Target, a CdiI immunity protein domain-containing protein: MSIYSNIDKYIDYFSNTNREFCIIVSGYPEYEDELYNFIDEVYKSDLLKKDYRPYLESLEDSEELFNIIGTEEIIEYIDMADFETVKALLTYYVRWHRFDDEAWEWVAETGIFFKLLNRIKEIVG

Starting binder, a nanobody: QVQLVESGGGLVQAEGSLRLSCLVSGDTFSAIVLGWYRQAPGKQREFVARILSSGKTRYADSVRGRFTISKDNSKKTLYLQMGSLQPEDTAVYYCRLFGFGSYWGQGTQVTVSS

This is the structural model for those sequences.
Amino acid sequence: MSIYSNIDKYIDYFSNTNREFCIIVSGYPEYEDELYNFIDEVYKSDLLKKDYRPYLESLEDSEELFNIIGTEEIIEYIDMADFETVKALLTYYVRWHRFDDEAWEWVAETGIFFKLLNRIKEIVG
Amino acid sequence: QVQLVESGGGLVQAEGSLRLSCLVSGDTFSAIVLGWYRQAPGKQREFVARILSSGKTRYADSVRGRFTISKDNSKKTLYLQMGSLQPEDTAVYYCRLFGFGSYWGQGTQVTVSS
Repeated sequence: MSIYSNIDKYIDYFSNTNREFCIIVSGYPEYEDELYNFIDEVYKSDLLKKDYRPYLESLEDSEELFNIIGTEEIIEYIDMADFETVKALLTYYVRWHRFDDEAWEWVAETGIFFKLLNRIKEIVG
Repeated sequence: QVQLVESGGGLVQAEGSLRLSCLVSGDTFSAIVLGWYRQAPGKQREFVARILSSGKTRYADSVRGRFTISKDNSKKTLYLQMGSLQPEDTAVYYCRLFGFGSYWGQGTQVTVSS
């Protein structure tokens, strides 16, 4: 069963940005099961764009994208993004955990996962 | 370009206090996720505190109850109020901005003597 059949569940999960997505204990994030399930389903799906970085760098507006510093600006960018760009952005944020194991917490709390999933639903659905 | 400039570090006696500042150049300060990290000599850089655009705060266990993160949107400045300082708090403290990319300041030294 694909992430697409669960997309409404995950949209609802990420809609509450005040949720305690993880507990941080001595620098270790311990994420909720639902968040781990979401990540696992992304990795098993066609939403994971393995060449996401070269793809994002090839965009005509790449310079503007990589200079975005505000959460509201990235959310506005996602609002107009096509499917391949949304997949690349989703992959970018999911894989940021490789460099910052707390990344999923702030990505979820800022509404970025919520916006990405809503945009995916708008496009596919 | 965004720039992060830390200040307020120095030498302080144990049980003392310091307030660190981080001036953020650029627009949309209030919509930015900001935080503090620190690195002691020979140690990995570690999380200290984070403040979301909503104002929600998070602290490492080692500093909870002693440190307070806050921001002043009109001055575009992030603060870390550090109280009850101990020698193990000695480190270079870094301001961090969580944008699409990741941005760090150059750091400010805090030294706590016993």

The site combined a hydrophobic patch on the target (L65, F66, I68, I69, I74, L89, Y92, Y93 and W96) with an acidic stretch (D100, E102, E105 and E109) surrounding W106. The binder's CDR3 loop covered the hydrophobic patch, while CDR2 faced the glutamates. Residues are numbered sequentially along each chain, without an antibody numbering scheme.

All structures, and all judgments of whether binding rose, fell or held, came from computation rather than measurement. Each variant was made from the current lead, the best design up to that point, and compared with it.

## L52I/G101K

Following L52I/G101K, the target was predicted to be bound less well than by the starting design. In CDR2, L52 had packed against target E109, while G101 in CDR3 had grazed target I68, Y92 and W96. The variant had no reliable pose. A long, charged lysine may have suited those hydrophobic neighbours poorly, but neither edit was tested alone.

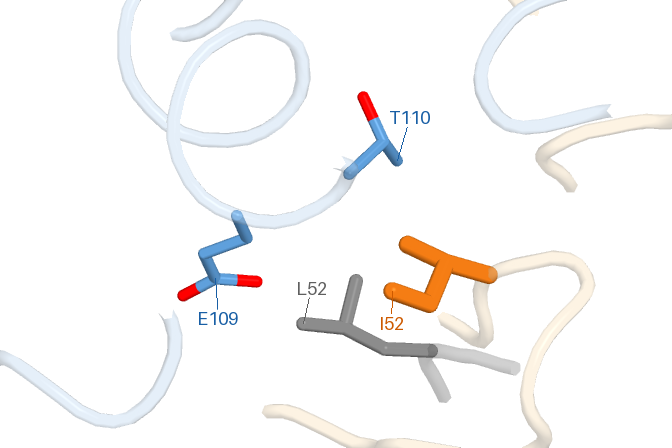
L52I near target E109 and T110, with the old side chain gray, the new one orange and target residues blue, as in all close-ups. In every panel, a dashed line is a polar contact in that particular model; a bond that most other predictions lack is treated as absent in the text.

## L97Y/S102T

The binding outlook for L97Y/S102T was likely negative. These CDR3 positions had rested against the target, L97 on I69 and S102 on W96. Both edits added bulk, which may have crowded the loop, although no dependable pose emerged to show it.

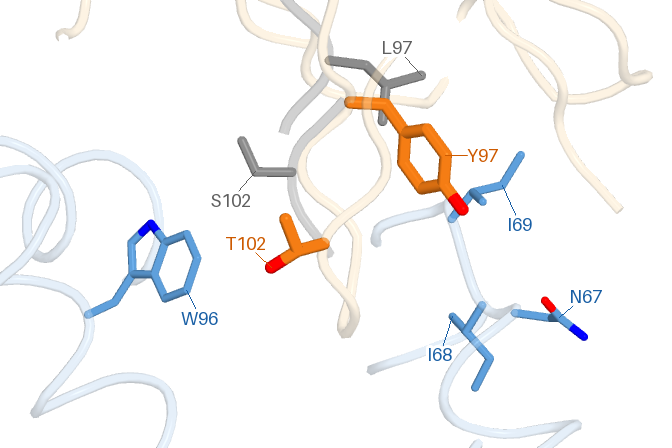
L97Y/S102T with target N67, I68, I69 and W96.

## G99P

With G99P, binding was expected to decrease. G99 in CDR3 had only brushed target I68, I69 and W106, yet the variant could not be placed with confidence. Glycine permits backbone angles that proline forbids, so the edit may have disturbed the loop's shape. The starting design remained the current lead.

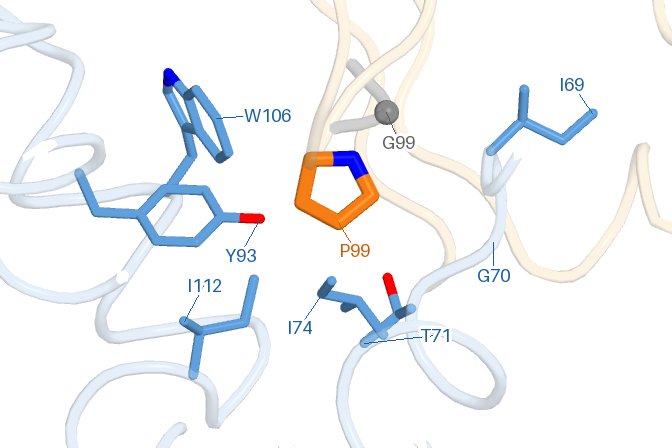
G99P among target residues including I69, I74, Y93 and W106.

## I32V/L52Y

The modelled interaction with the target benefited from I32V/L52Y. In CDR1, I32 had barely reached target I69 and G70, whereas the smaller V32 packed on I69. In CDR2, Y52 kept the leucine's contact with target E109, added packing on W106 and T110, and hydrogen-bonded to E105. Tyrosine offers a broad ring tipped with a hydroxyl, a plausible match for this partly aromatic, partly acidic surface.

Binder F100 lost its packing on target I74, but the pair of edits still came out ahead, and this variant became the current lead.

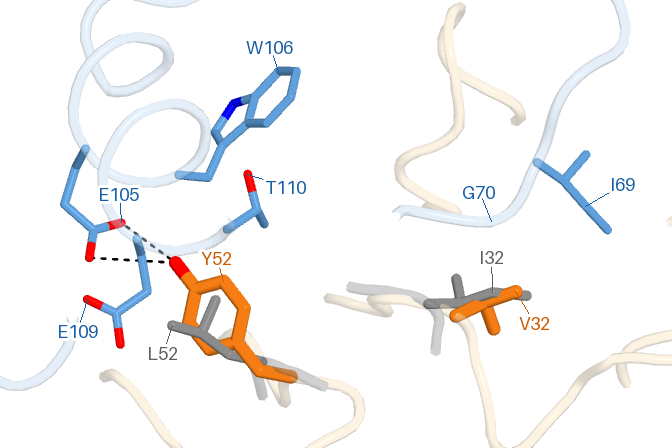
I32V/L52Y with target I69, G70, E105, W106, E109 and T110.

## R58K

R58K was expected to strengthen the complex greatly. In the current lead, this CDR2 arginine had hydrogen-bonded to the backbone of target C22, packed on E105 and formed a salt bridge with it. Lysine kept the backbone bond and the packing but made its salt bridge with target E20.

The charge was the same, so the gain probably lay in geometry. Binder R50 already paired with E105, and lysine's compact tip may have been better placed to serve another acid. R58K was carried forward.

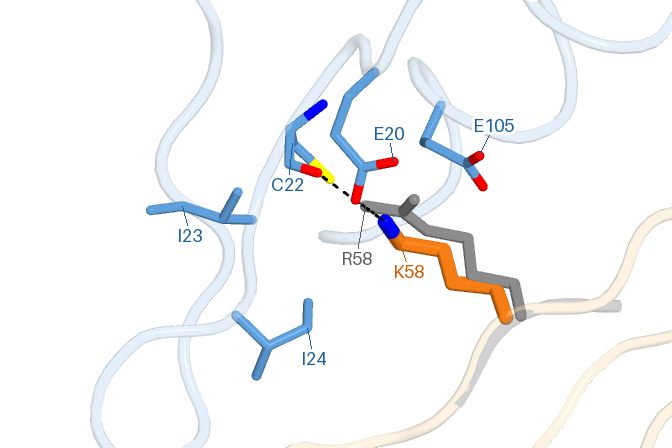
R58K with target E20, C22, I23, I24 and E105.

## R96H

With R96H in place, the binder was predicted to fall far short of the current lead. R96 in CDR3 had formed a salt bridge with target D100. Histidine is shorter and mostly uncharged at neutral pH, so it probably could not replace that pairing. No trustworthy pose was found.

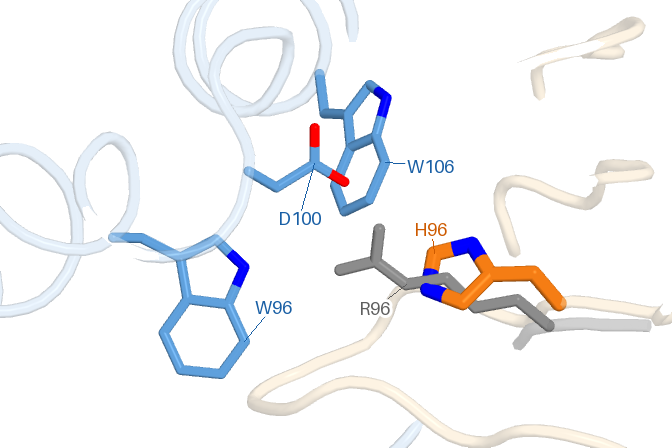
R96H with target W96, D100 and W106.

## F100L

Following F100L, predicted binding was far weaker. Binder F100 in CDR3 had nestled among target L65, F66, L89, Y92 and Y93, while its backbone hydrogen-bonded to Y92 and to the backbone of I68. The leucine variant had no settled pose. Leucine is hydrophobic too, but it is smaller and lacks a flat ring, so it may have underfilled this aromatic pocket.

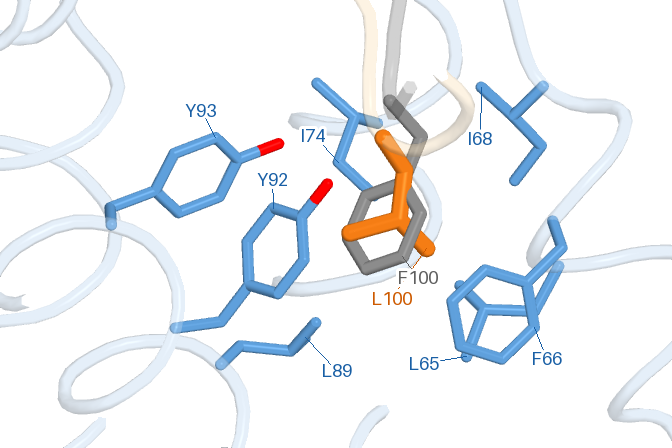
F100L among target L65, F66, I68, I74, L89, Y92 and Y93.

## F100W

For F100W, the binding outlook was strongly negative. Tryptophan kept this CDR3 position aromatic, yet the modelling gave no reliable pose. Its double ring may have been too large for the space between target L65, F66, L89, Y92 and Y93, where phenylalanine had fitted.

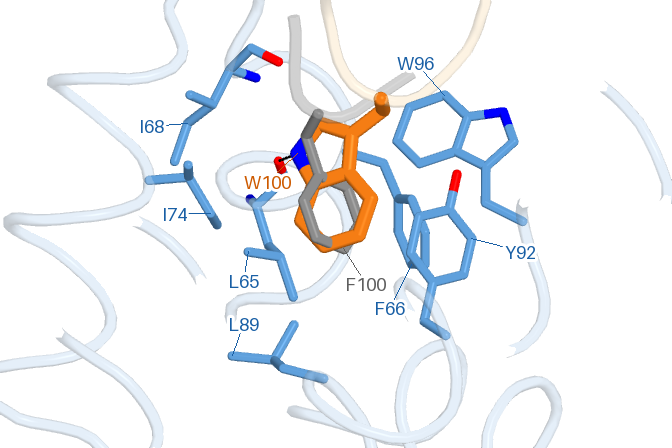
F100W among target residues including L65, F66, L89, Y92 and W96.

## K56R/G99S

Binding was expected to drop sharply with K56R/G99S. K56 in CDR2 had packed on target E109, formed a salt bridge with it and hydrogen-bonded to the backbone of T17. G99 had lain lightly against target I68, I69 and I74.

The variant's placement was uncertain. Arginine kept the charge but broadened the tip, and serine put a polar side chain beside hydrophobic residues. Either could have been responsible.

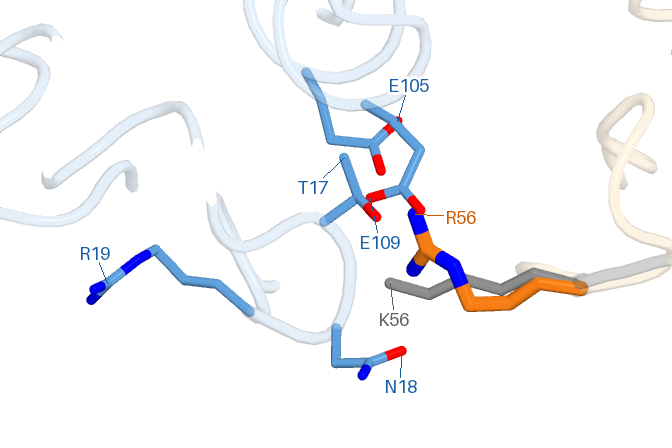
K56R, laid onto the earlier design's pose, with target T17, N18, R19, E105 and E109.

## F100Y

The predicted interaction suffered heavily with F100Y. The only addition was a hydroxyl on the ring that had packed among target L65, F66, L89, Y92 and Y93, but no convincing pose remained. A buried hydroxyl needs both room and a hydrogen-bond partner, and may have found neither. Together with the leucine and tryptophan variants, this suggested a pocket closely matched to phenylalanine.

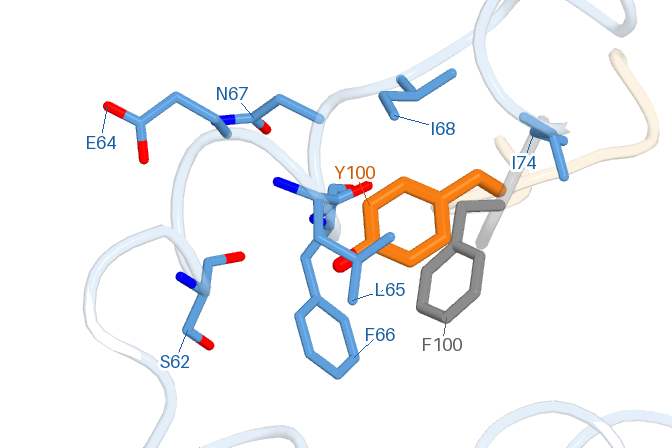
F100Y, laid onto the earlier design's pose, with target residues including L65, F66, I68 and I74.

## S102G/Y103F

S102G/Y103F was expected to weaken the complex considerably. At CDR3 position 102, glycine grazed target W96 much as serine had. F103 kept the tyrosine's packing on target I69 but, lacking a hydroxyl, lost the hydrogen bond to the backbone of F66. Farther away, binder K56 lost its bond to the target's T17 backbone and its packing on E109. The missing hydroxyl was a tempting explanation, but this variant did not isolate it.

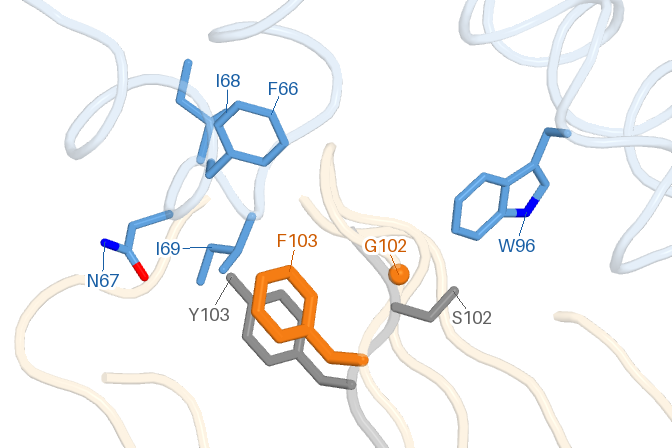
S102G/Y103F with target F66, N67, I68, I69 and W96.

## R50P

With R50P in place, the binder was predicted to underperform the current lead by a wide margin. R50 in CDR2 had formed salt bridges with target E102 and E105 and packed on W106. Proline offers neither the charge nor the reach, and may also have distorted the binder's backbone. The variant could not be positioned reliably.

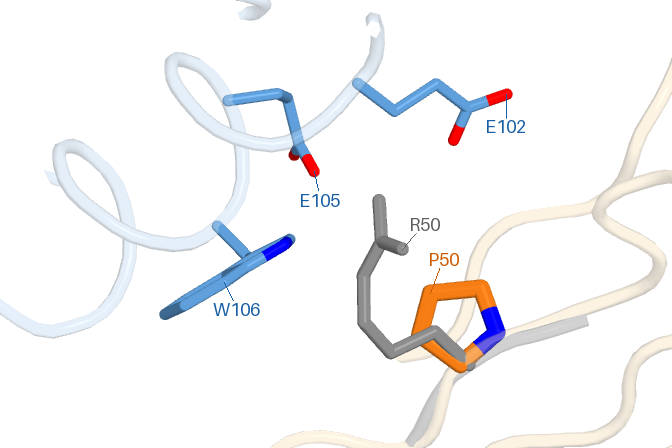
R50P, laid onto the earlier design's pose, with target E102, E105 and W106.

## S102G

Following S102G alone, the target was predicted to be bound far less well. Serine's faint contact with target W96 gave way to no steady contact. Binder K56 lost its packing on target E109, though K58 gained a salt bridge with E105 and F100 gained packing on I74.

These mixed changes did not explain so large a drop; glycine may have made CDR3 too flexible. The result also meant that S102G/Y103F could not be taken as evidence against Y103F.

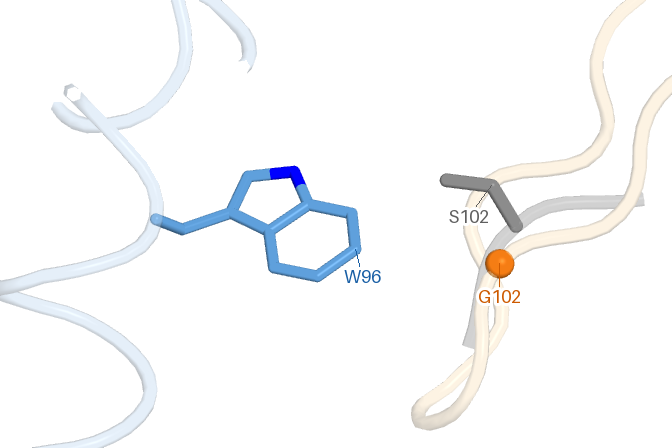
S102G beside target W96.

## F98D/G99F

The binding outlook for F98D/G99F was decidedly negative. F98 had packed on target W106, and G99 had made only glancing contacts. In the variant the pose shifted: F99 took the pocket of target L65, F66, L89, Y92 and Y93 that F100 had filled, while D98 hydrogen-bonded to Y92 and packed on Y92 and W96.

Meanwhile, binder framework residue F47 lost its packing on target E102, and R50 lost its E105 salt bridge and W106 packing. Filling the pocket from a different loop position apparently came at the expense of the acidic side of the site.

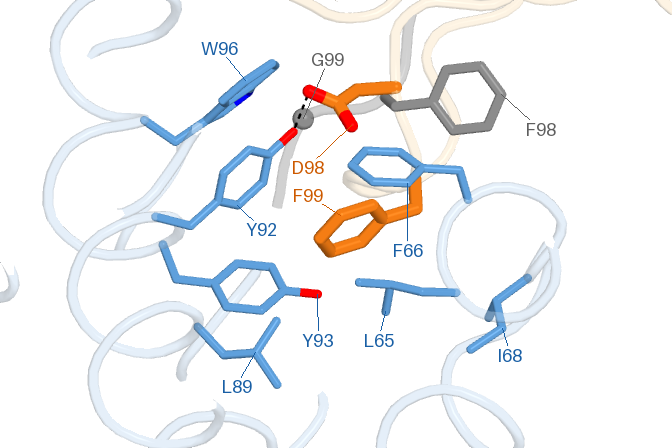
F98D/G99F, with the old binder laid onto the new pose, among target residues including F66, Y92, Y93 and W96.

## A31E/F98E

With A31E/F98E, binding was expected to fall steeply. A31 in CDR1 had just touched target G70 and T71, and F98 had packed on target W106. No dependable pose was obtained. The edits removed an aromatic contact and brought negative charge toward an already acidic target, both plausible costs that could not be separated here.

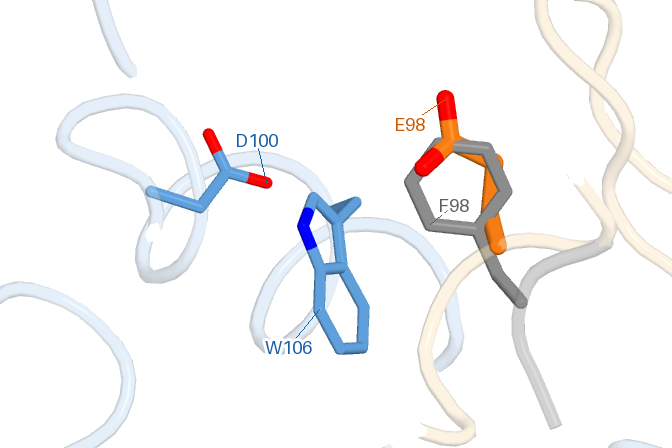
F98E, laid onto the earlier design's pose, with target D100 and W106.

## G101T

The computed interaction benefited from G101T. Like the glycine before it, this CDR3 threonine only lightly touched target F66, Y92 and W96, so the contacts did not explain the gain. A small, branched side chain may have steadied the loop beside F100 without the length and charge of the lysine tried earlier. This variant became the current lead.

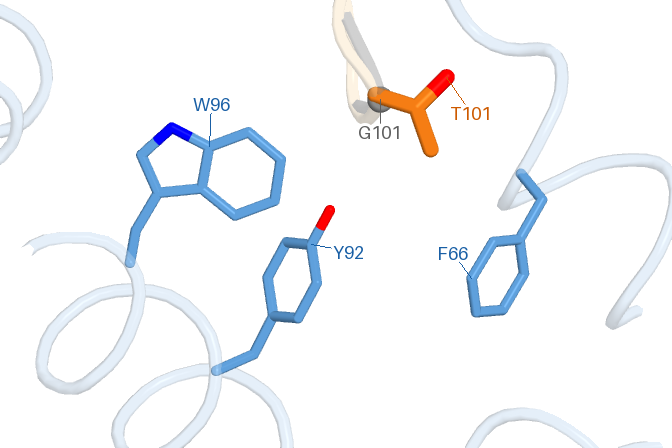
G101T with target F66, Y92 and W96.

## V32L/R96N

V32L/R96N was expected to weaken the complex. L32 packed on target I69 as valine had, but the neutral N96 lost the salt bridge with target D100 and barely reached W106. Binder K56 also lost its bond to the target's T17 backbone.

Binder F98 gained packing on target Y93, T110 and I112, which evidently did not compensate. The lost salt bridge was a likely cause, consistent with R96H, although V32L may have contributed.

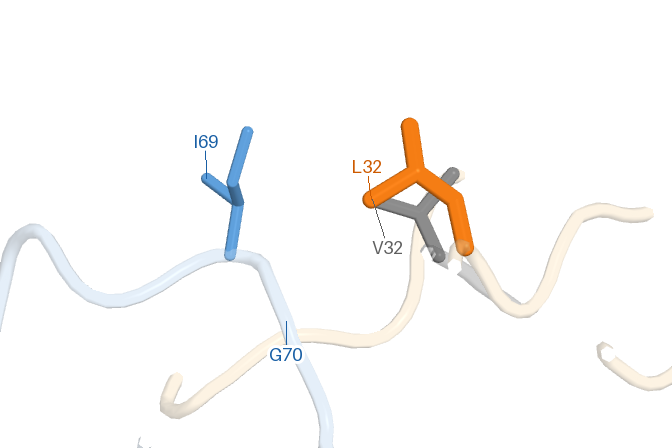
V32L with target I69 and G70.

## Y52F

With Y52F in place, the binder was predicted to underperform the current lead. Phenylalanine still packed on target E109 and T110 but lost the hydrogen bond to E105 and the packing on W106, while binder K58 gained a salt bridge with E105. Since only the hydroxyl was removed, it probably helped both by bonding and by holding the ring against W106.

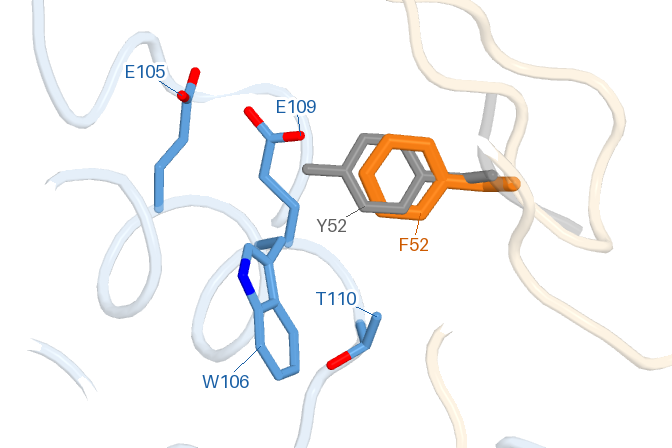
Y52F with target E105, W106, E109 and T110.

## V33Y/F100W

Following V33Y/F100W, predicted binding was much poorer. V33 in CDR1 had only skimmed target T71 and T110, whereas F100 had filled the hydrophobic pocket. Both side chains grew, and the variant had no reliable pose. F100W alone had already fared badly, so little could be learned about V33Y beyond its failure to rescue that edit.

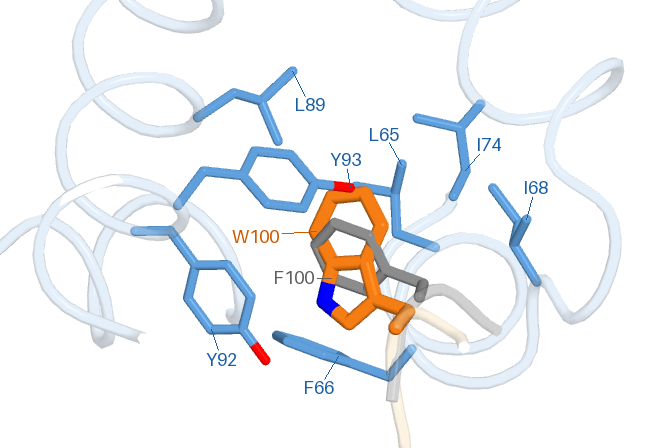
F100W among target L65, F66, I68, I74, L89, Y92 and Y93.

## The final design

The best design overall carried I32V/L52Y/R58K/G101T. It was predicted to bind far better than the starting design, with a confidently modelled interface.

Final sequence: QVQLVESGGGLVQAEGSLRLSCLVSGDTFSAVVLGWYRQAPGKQREFVARIYSSGKTKYADSVRGRFTISKDNSKKTLYLQMGSLQPEDTAVYYCRLFGFTSYWGQGTQVTVSS

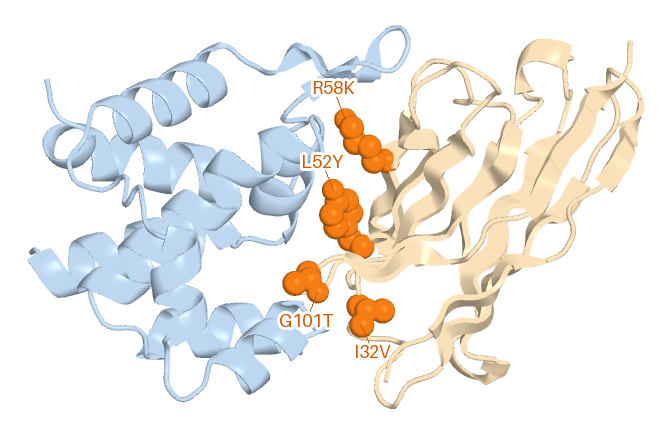
The whole final complex, with the target pale blue, the binder pale orange and side chains that differ from the start as orange spheres.

## What this target wants from a binder

On the hydrophobic side, the predictions favored phenylalanine at binder position 100, in the pocket of target L65, F66, L89, Y92 and Y93. Around it they favored glycine at 99, threonine at 101 and serine at 102. Binder F98 lay on target W106, and V2, V32, L97 and Y103 covered target I69, though the value of these contacts was not tested individually.

On the acidic side, they favored long, positively charged binder side chains: R50 at target E105, K56 at E109, R96 at D100, and lysine rather than arginine at 58, reaching E20 and the C22 backbone. Position 52 did best with tyrosine, its ring on target W106, E109 and T110 and its hydroxyl bonded to E105.

The predictions argued against resizing F100 or giving it a hydroxyl, removing the charge at binder 50 or 96, and placing proline at 99 or glycine at 102. Acidic residues at 98 also fared badly, though only alongside other edits. Even conservative edits could be costly, and new contacts were a poor trade when the pose shifted and established ones were lost.